Interviewer: How does a nanobody grip a surface where greasy side chains lie among charged ones? That is the problem at this site on an ArsR family transcriptional regulator from the TACK group of archaea.

The target sequence is: MSNSFLENPENEIEVLMGDIVRVLGLLLGRLWLSELCSEVSAFRTSLGRPQDFSEKDLKNAIKRLEDLKIVSVEEGLRATFGAPEQDFLVGLNVAVPIIEFLSKDEDVKRYRLLLKGS

The starting nanobody is: EVQLQASGGGLVQPGGSLRLSCAASGITVSDYGMSWYRQAPGKQREVVATILRKGSIYYQDSVEGRFTISRDMAKNTVYLQMNSLKPEDTAVYFCNAKTFGYGYQDYWGQGTQVTVSS

Predicted complex (target, then binder):
């Protein structure tokens, strides 16, 4: 499993892949696709970073993570205030290298402090 | 080029029936979650029925027992059989195809008008 994008991203899609992995790790490993754009945007904003990515690039990054087996994408029905809607549940595949990386990651540590600090 | 051609709408009396068809080209319907949505004047678009790739089916509460979603793989077509129609079913009906299996894809057909006049 190649995780080089977590430490040494080579392009904007790989930066985004790293952000997705971090956000999923912070939020107990699973998010709906429809929620993930705003969560990654909030993550970047909280760390003082640009949020100039498109939904298309986010979805491409998720597809690459799925191809690498780092995430799983499962169709499902997301609850709404009205009728449930079709969506895709994006889940982090829990592997020792990913868990170990996230436990030491400075962006994850800082974001946790910002979310919990008052 | 992907096209979802919705048809079968019309004017019907309360208690009547209509069958909507969504003929797909450029995709294979079994690779997609297929949904019917509707939008009444002045209201937000809402999901009516969904059939997931694996065959799971969901209906909005207000149509369950009256509407039936189905697929015909030989004709590459999705249907919405609408029975016991009520004035509140009056709307433009749209078909939608979503998948993640080829990367994220979300296709919409043009609507077909259903009018239930008392």
């Amino acid at each position: 499993m190649s995780n080089s994008f977590l430490e040494n991203p080579e392009n904007e899609i790989e930066v985004l892949m790293g952000d997705i992995v971090r956000v999923l790790g912070l939020l107990l490993g699973r998010l709906w696709l429809s929620e993930l754009c705003s969560e990654v945007s909030a993550f970047r904003t909280s760390l003082g970073r640009p949020q100039d990515f498109s939904e298309k690039d986010l979805k491409n990054a998720i597809k690459r993570l799925e191809d690498l087996k780092i995430v799983s994408v499962e169709e499902g029905l997301r609850a709404t205030f009205g009728a449930p809607e079709q969506d895709f549940l994006v889940g982090l595949n829990v592997a020792v290298p990913i868990i170990e990386f996230l436990s030491k990651d400075e962006d994850v540590k800082r974001y946790r402090l910002l979310l919990k600090g008052s | 080029e992907v096209q979802l051609q919705a048809s079968g709408g019309g004017l019907v009396q309360p208690g009547g029936s209509l069958r909507l068809s969504c003929a797909a080209s450029g995709i294979t319907v079994s690779d997609y979650g297929m949904s019917w949505y509707r939008q009444a004047p002045g209201k937000q678009r809402e999901v009516v029925a969904t059939i997931l790739r694996k065959g799971s089916i969901y209906y909005q509460d207000s149509v369950e027992g009256r509407f039936t979603i189905s697929r015909d793989m030989a004709k590459n077509t999705v249907y919405l059989q609408m029975n016991s129609l009520k004035p509140e079913d009056t709307a433009v009906y749209f078909c939608n195809a979503k998948t993640f299996g080829y990367g994220y894809q979300d296709y919409w057909g043009q609507g077909t008008q259903v009018t239930v006049s008392s």

Designer: Burying nonpolar surface generally helps, provided nearby polar groups keep their partners. Every structure and change in binding here is a prediction, never a measurement. Numbering runs sequentially along each chain, with no antibody scheme. The binder's CDR2 lies along a target strand around Glu75 and Leu77, while CDR3 reaches Phe88 and the neighbouring helices.

Interviewer: Would Tyr58Leu/Phe100Val be preferred over the starting design?

Designer: No, the start is predicted to bind far better. In CDR2, Tyr58 rests against target Leu77 and Pro84. In CDR3, Phe100 nestles among target Leu33, Ile62, Lys63, Glu66, Val73 and Phe88. The mutant has no reliable placement. Valine may underfill that pocket, but either replacement could be responsible.

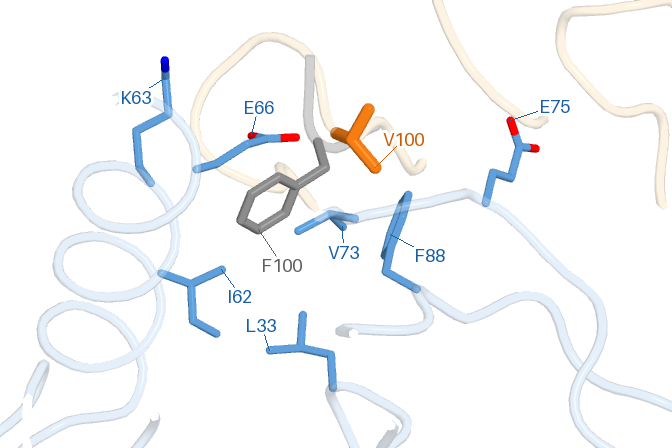
Phe100Val near target Leu33, Ile62, Val73 and Phe88, with the old side chain gray, the new one orange and target residues blue. Each close-up shows one of several predicted models, with close polar atoms joined by dashes; the discussion ignores those that don't recur across predictions.

Interviewer: What's the outcome of Lys98Leu/Thr99Trp, in CDR3?

Designer: A large predicted reduction. Lys98 lies against target Gln86 and Phe88, its backbone hydrogen-bonding to Gln86, while Thr99 only grazes Phe88. No convincing complex emerges, perhaps because branching and bulk disturb the loop.

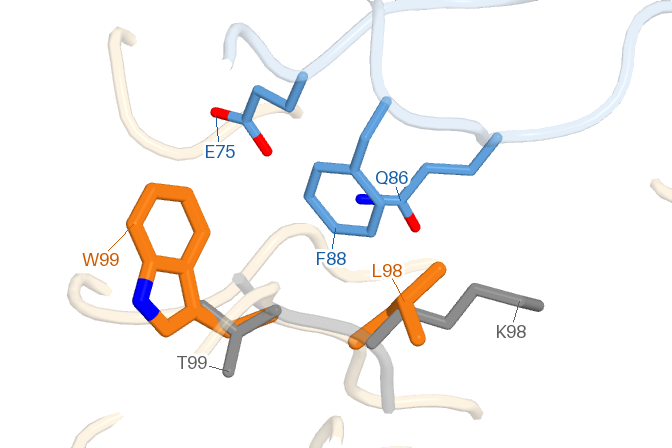
Lys98Leu/Thr99Trp beside target Glu75, Gln86 and Phe88.

Interviewer: Is Gly33Arg/Gly101Thr better, worse or the same?

Designer: Much worse, by prediction. Gly33 in CDR1 skims target Glu75 and Gln86, and Gly101 in CDR3 skims target Lys63. The mutant's position is uncertain; a side chain at either spot might crowd the interface or restrict the backbone.

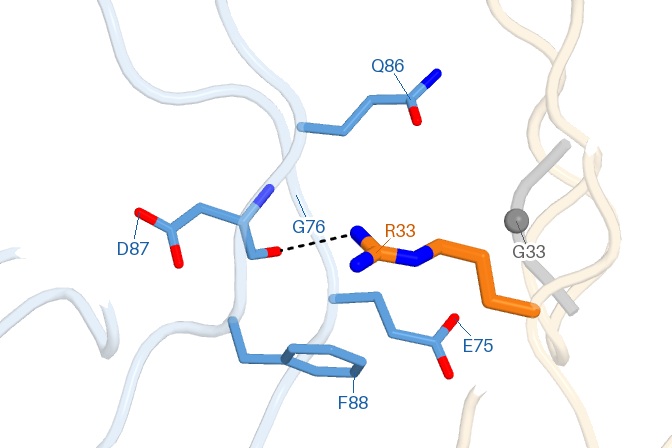
Gly33Arg near target Glu75, Gln86 and Phe88.

Interviewer: Is Leu52Phe/Thr99Ser a stronger binder, a weaker one, or no change?

Designer: A far weaker predicted binder. Leu52 in CDR2 fits against target Glu75 and Gln86, where a rigid ring may be awkward. With no dependable pose, I cannot separate that from trimming Thr99.

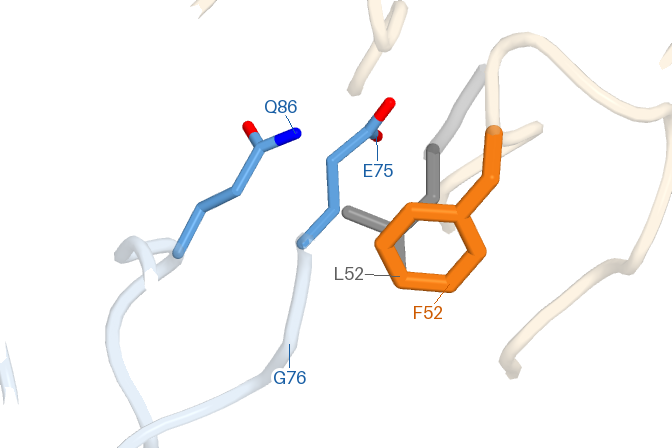
Leu52Phe near target Glu75, Gly76 and Gln86.

Interviewer: Does Gly33Glu/Tyr58Gly reduce the hold?

Designer: Yes, the modelled hold drops sharply, and the docking is unresolved. Plausibly, glutamate is repelled by target Glu75, or glycine leaves target Leu77 and Pro84 uncovered.

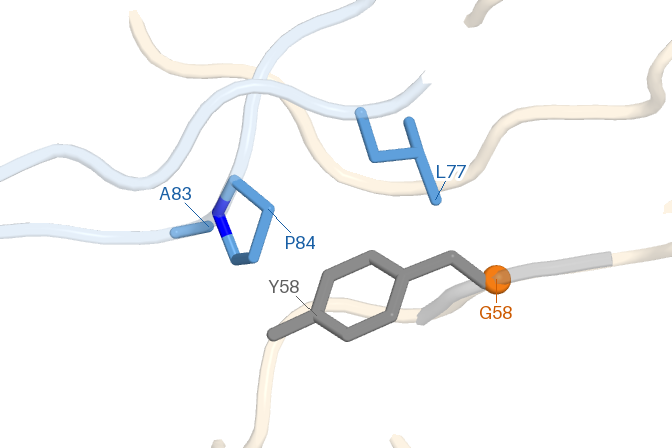
Tyr58Gly overlaid on the earlier pose, with target Leu77, Ala83 and Pro84.

Interviewer: What does Tyr104Arg do to the interaction?

Designer: It greatly loosens the predicted interaction, leaving no trustworthy pose. This CDR3 tyrosine leans on target Leu33, Lys59 and Phe88. Arginine presumably covers that greasy patch poorly and brings positive charge near the lysine.

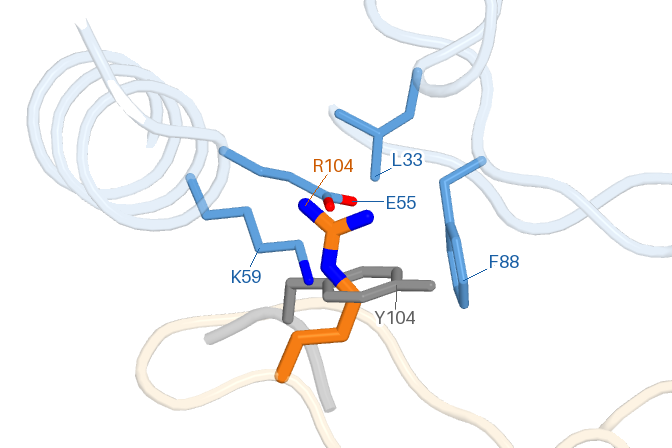
Tyr104Arg among target Leu33, Glu55, Lys59 and Phe88.

Interviewer: Would Leu52Asn/Lys98Met be preferred?

Designer: No, the working design, still the start, is expected to bind far better. Both positions border target Gln86; one loses nonpolar surface and the other its charge. Without a settled complex, neither can be singled out.

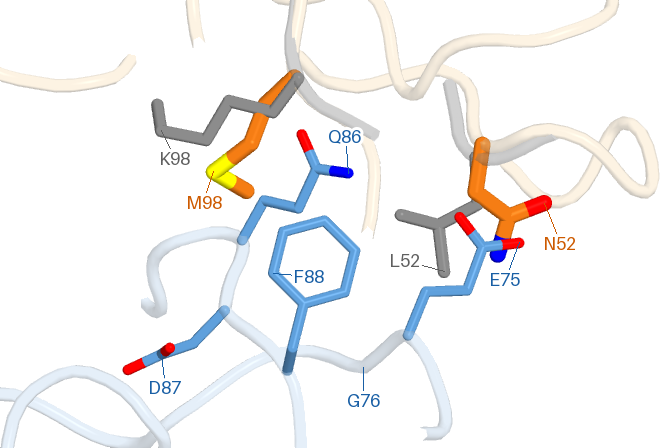
Leu52Asn/Lys98Met overlaid on the earlier pose, with target Glu75, Gln86 and Phe88.

Interviewer: What comes of Leu52Glu alone?

Designer: A large reduction in computed binding, with no clear pose. A carboxylate replaces the leucine touching target Glu75, so repulsion and the cost of burying charge are likely causes.

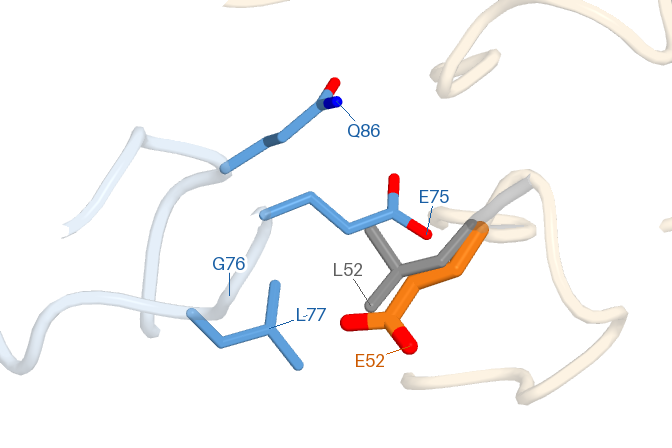
Leu52Glu overlaid on the earlier pose, with target Glu75, Leu77 and Gln86.

Interviewer: And Leu52Phe/Tyr58Arg: better, worse or the same?

Designer: Worse, in the prediction. The placement is uncertain, but the ring may crowd target Glu75 and Gln86, or arginine may poorly suit nonpolar Leu77 and Pro84.

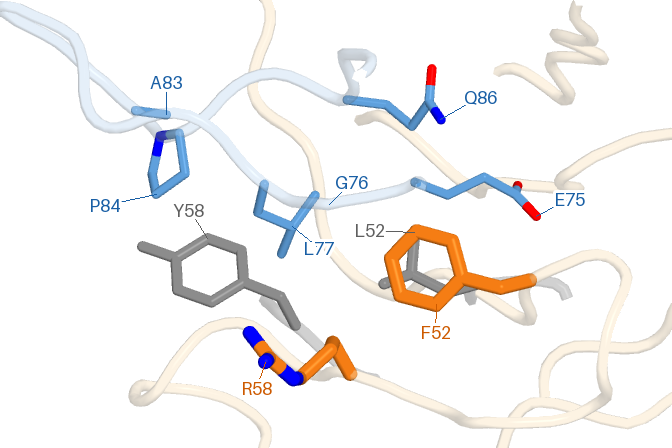
Leu52Phe/Tyr58Arg near target Glu75, Leu77, Pro84 and Gln86.

Interviewer: Where would you sort Tyr58Val/Gln105Ala?

Designer: As a stronger predicted binder, and it becomes the working design. Valine keeps tyrosine's contacts with target Leu77 and Pro84. Binder Leu52 now also reaches target Gly76 and Leu77, while binder Thr50 loses Leu77. CDR2 may settle better around a compact side chain. Position 105 in CDR3 has no steady contact before or after, but could contribute indirectly.

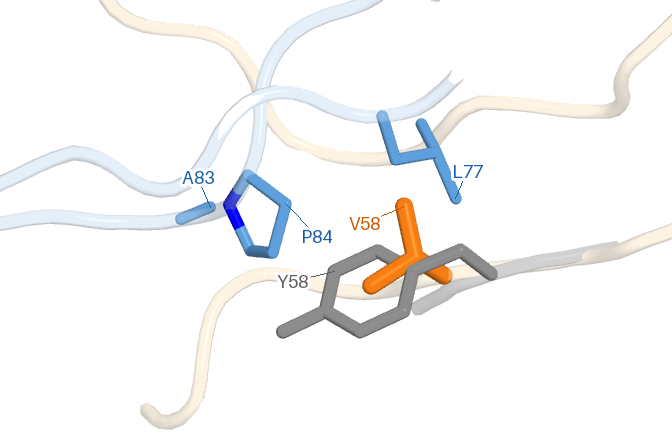
Tyr58Val beside target Leu77, Ala83 and Pro84.

Interviewer: Does Lys98His/Gly103Trp weaken the hold?

Designer: Yes, severely, according to the prediction, and no credible pose remains. Histidine may not reproduce lysine's fit along target Gln86 and Phe88. Tryptophan adds great bulk to CDR3 where glycine just brushes target Lys63.

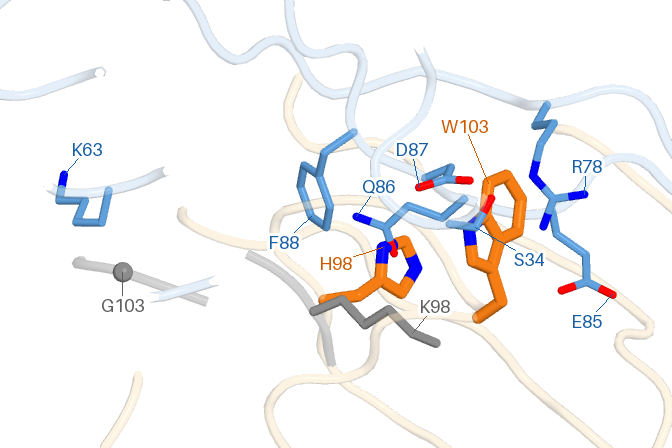
Lys98His/Gly103Trp overlaid on the earlier pose, with target Lys63, Gln86 and Phe88.

Interviewer: What does Arg53Thr/Lys98Arg do?

Designer: It tightens the modelled interaction, and both replacements are kept. In CDR2, Thr53 trades arginine's salt bridge with target Glu75 for a hydrogen bond, retaining the backbone bond. Arg98 preserves lysine's contacts and adds a hydrogen bond to the backbone of target Gln86. Either could explain the gain.

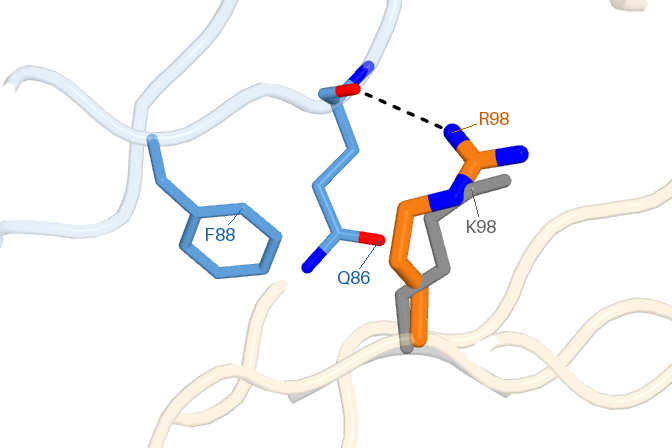
Lys98Arg beside target Gln86 and Phe88.

Interviewer: Would Thr99Ser alone be preferred?

Designer: No, the working design is predicted to bind better. Both residues hardly reach target Phe88, so contacts don't explain it. Threonine's branch might steady the loop.

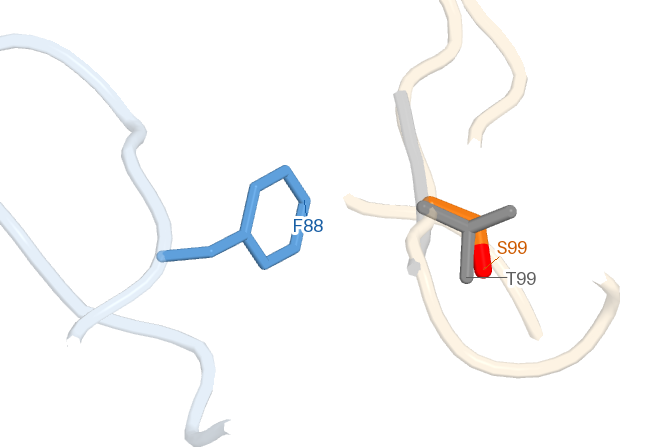
Thr99Ser near target Phe88.

Interviewer: What's the outcome of Gly101Arg?

Designer: A predicted improvement, carried forward. By now Gly101 hydrogen-bonds through its backbone to target Lys63, and arginine does the same. No new contact accounts for the gain; reduced loop flexibility is one possibility.

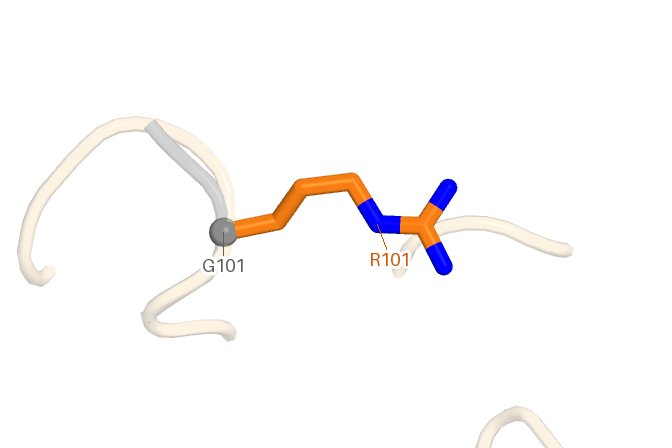
Gly101Arg, with no target residue close enough to be drawn.

Interviewer: Is Lys54Arg better, worse or the same?

Designer: About the same in computed binding, so lysine stays. This CDR2 position initially has a backbone bond to target Glu75, but now either residue merely grazes it, and the charge is unchanged.

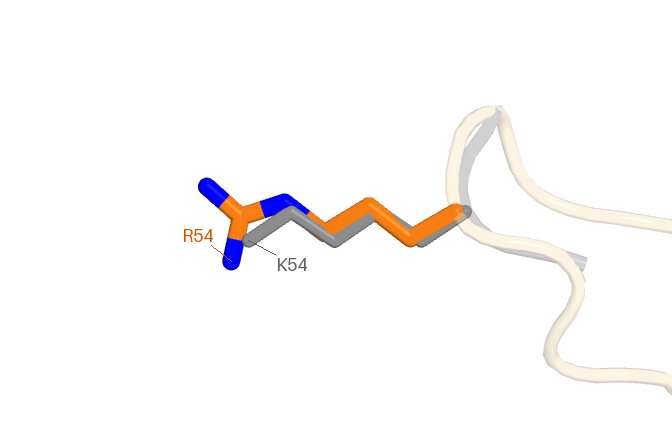
Lys54Arg, with no target residue near enough to show.

Interviewer: Stronger, weaker or no change for Phe100Glu?

Designer: Far weaker, as modelled. Glutamate keeps target Val73 and Phe88 but loses Leu33, Ile62, Lys63 and Glu66. Binder Arg101 loses its bond to Lys63, and binder Tyr104 leaves Phe88, though it gains a hydrogen bond to Glu66. The ring apparently both fills the pocket and positions its neighbours.

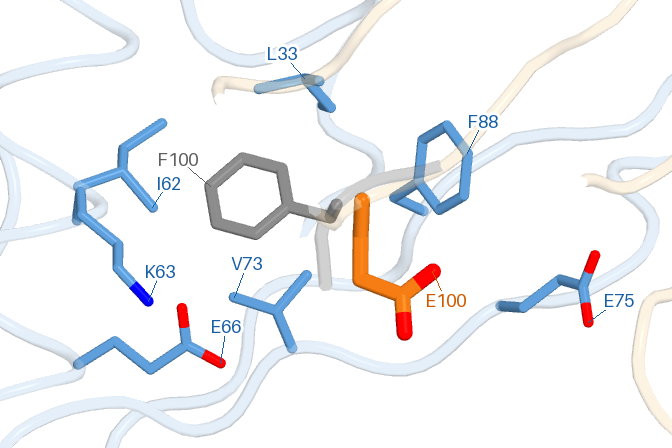
Phe100Glu among target Leu33, Ile62, Glu66, Val73 and Phe88.

Interviewer: Does Arg98Lys/Phe100Ile reduce the hold?

Designer: Yes, the expected hold is greatly reduced. Lysine gives up the bond to target Gln86's backbone. Isoleucine, like glutamate, reaches only target Val73 and Phe88, and binder Arg101 again loses its bond to Lys63. That suggests greasiness alone is insufficient, though the reversal at 98 may share the blame.

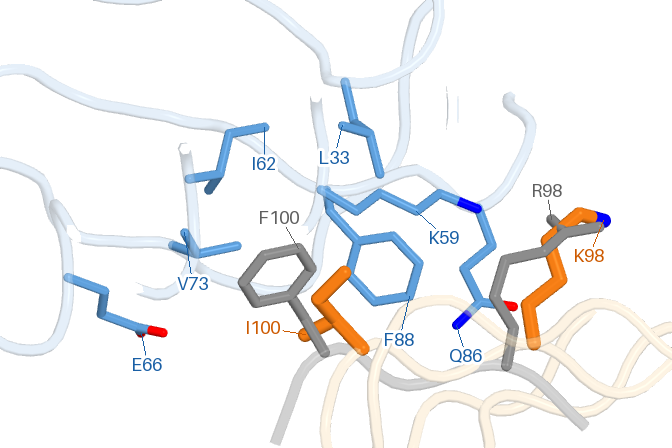
Arg98Lys/Phe100Ile near target Ile62, Val73, Gln86 and Phe88.

Interviewer: What does Leu52Asp/Tyr59Gln do?

Designer: It loosens the predicted interaction. Aspartate puts like charge beside target Glu75 and loses leucine's contacts with Gly76, Leu77 and Gln86. Binder Arg98 also loses its backbone bond and packing with Gln86. Position 59 in CDR2 scarcely meets target Ala83 either way, so aspartate is the likelier cause, consistent with Leu52Glu.

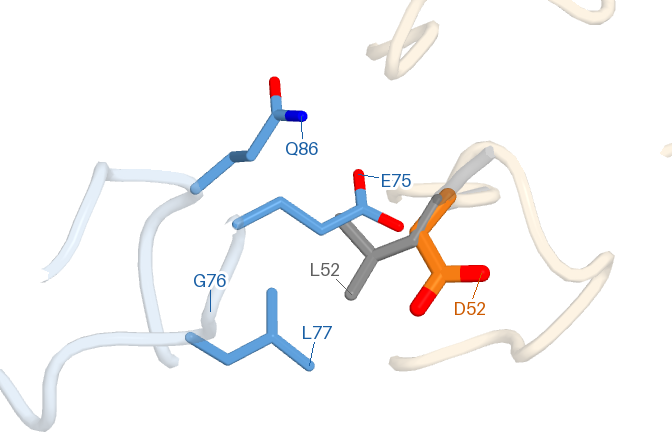
Leu52Asp beside target Glu75, Gly76, Leu77 and Gln86.

Interviewer: Would Gly33Thr/Thr53Asn be preferred?

Designer: No, the working design is predicted to bind far better, and the mutant cannot be placed reliably. Asparagine may disrupt Thr53's hydrogen bonding to target Glu75, or threonine may not fit in glycine's place.

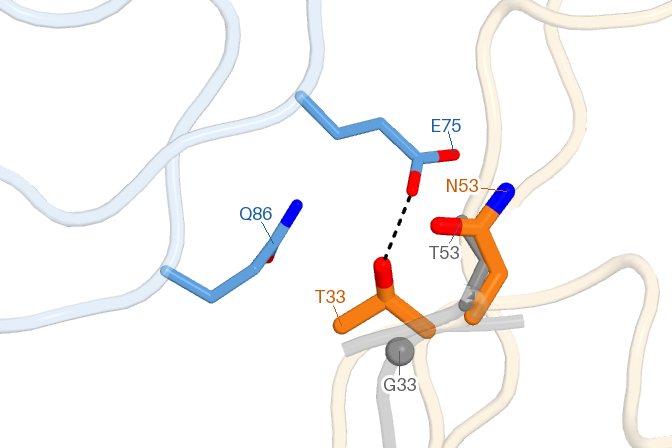
Gly33Thr/Thr53Asn near target Glu75 and Gln86.

Interviewer: Which design comes out best overall?

Designer: The one carrying Arg53Thr/Tyr58Val/Lys98Arg/Gly101Arg/Gln105Ala. It is predicted to bind far better than the start, with a confidently modelled interface.

Its sequence is: EVQLQASGGGLVQPGGSLRLSCAASGITVSDYGMSWYRQAPGKQREVVATILTKGSIVYQDSVEGRFTISRDMAKNTVYLQMNSLKPEDTAVYFCNARTFRYGYADYWGQGTQVTVSS

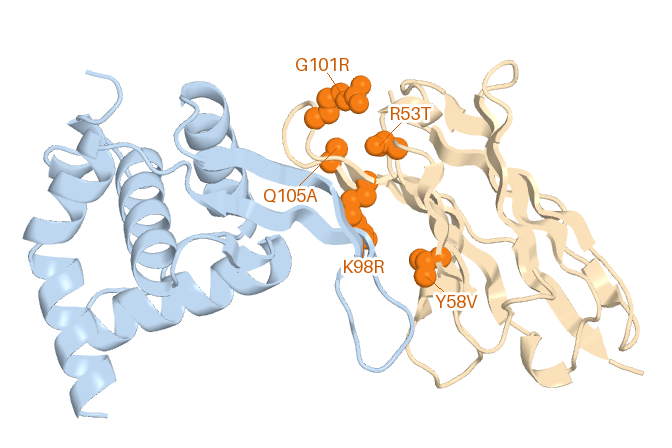
The final complex, target pale blue and binder pale orange, with side chains that differ from the start as orange spheres.

Interviewer: What does this target want from a binder?

Designer: The predictions favor aromatics in CDR3: Phe100 filling the pocket around target Ile62, Val73 and Phe88, and Tyr104 covering target Leu33 and Lys59. Beside them, they favor Arg98 bonding to target Gln86, threonine at 99, and Arg101, whose backbone meets target Lys63.

In CDR2, they favor nonpolar Leu52 and compact Val58 around target Leu77, with Thr53 hydrogen-bonding to target Glu75. Framework Val47 and Gln60 complete the interface at target Ala83. The support for Thr53, Val58 and Arg98 comes from paired replacements.

They disfavor acids at binder position 52, smaller or charged residues at 100, and arginine at 104. Gly33 is probably best left alone, though it only ever changes alongside another position.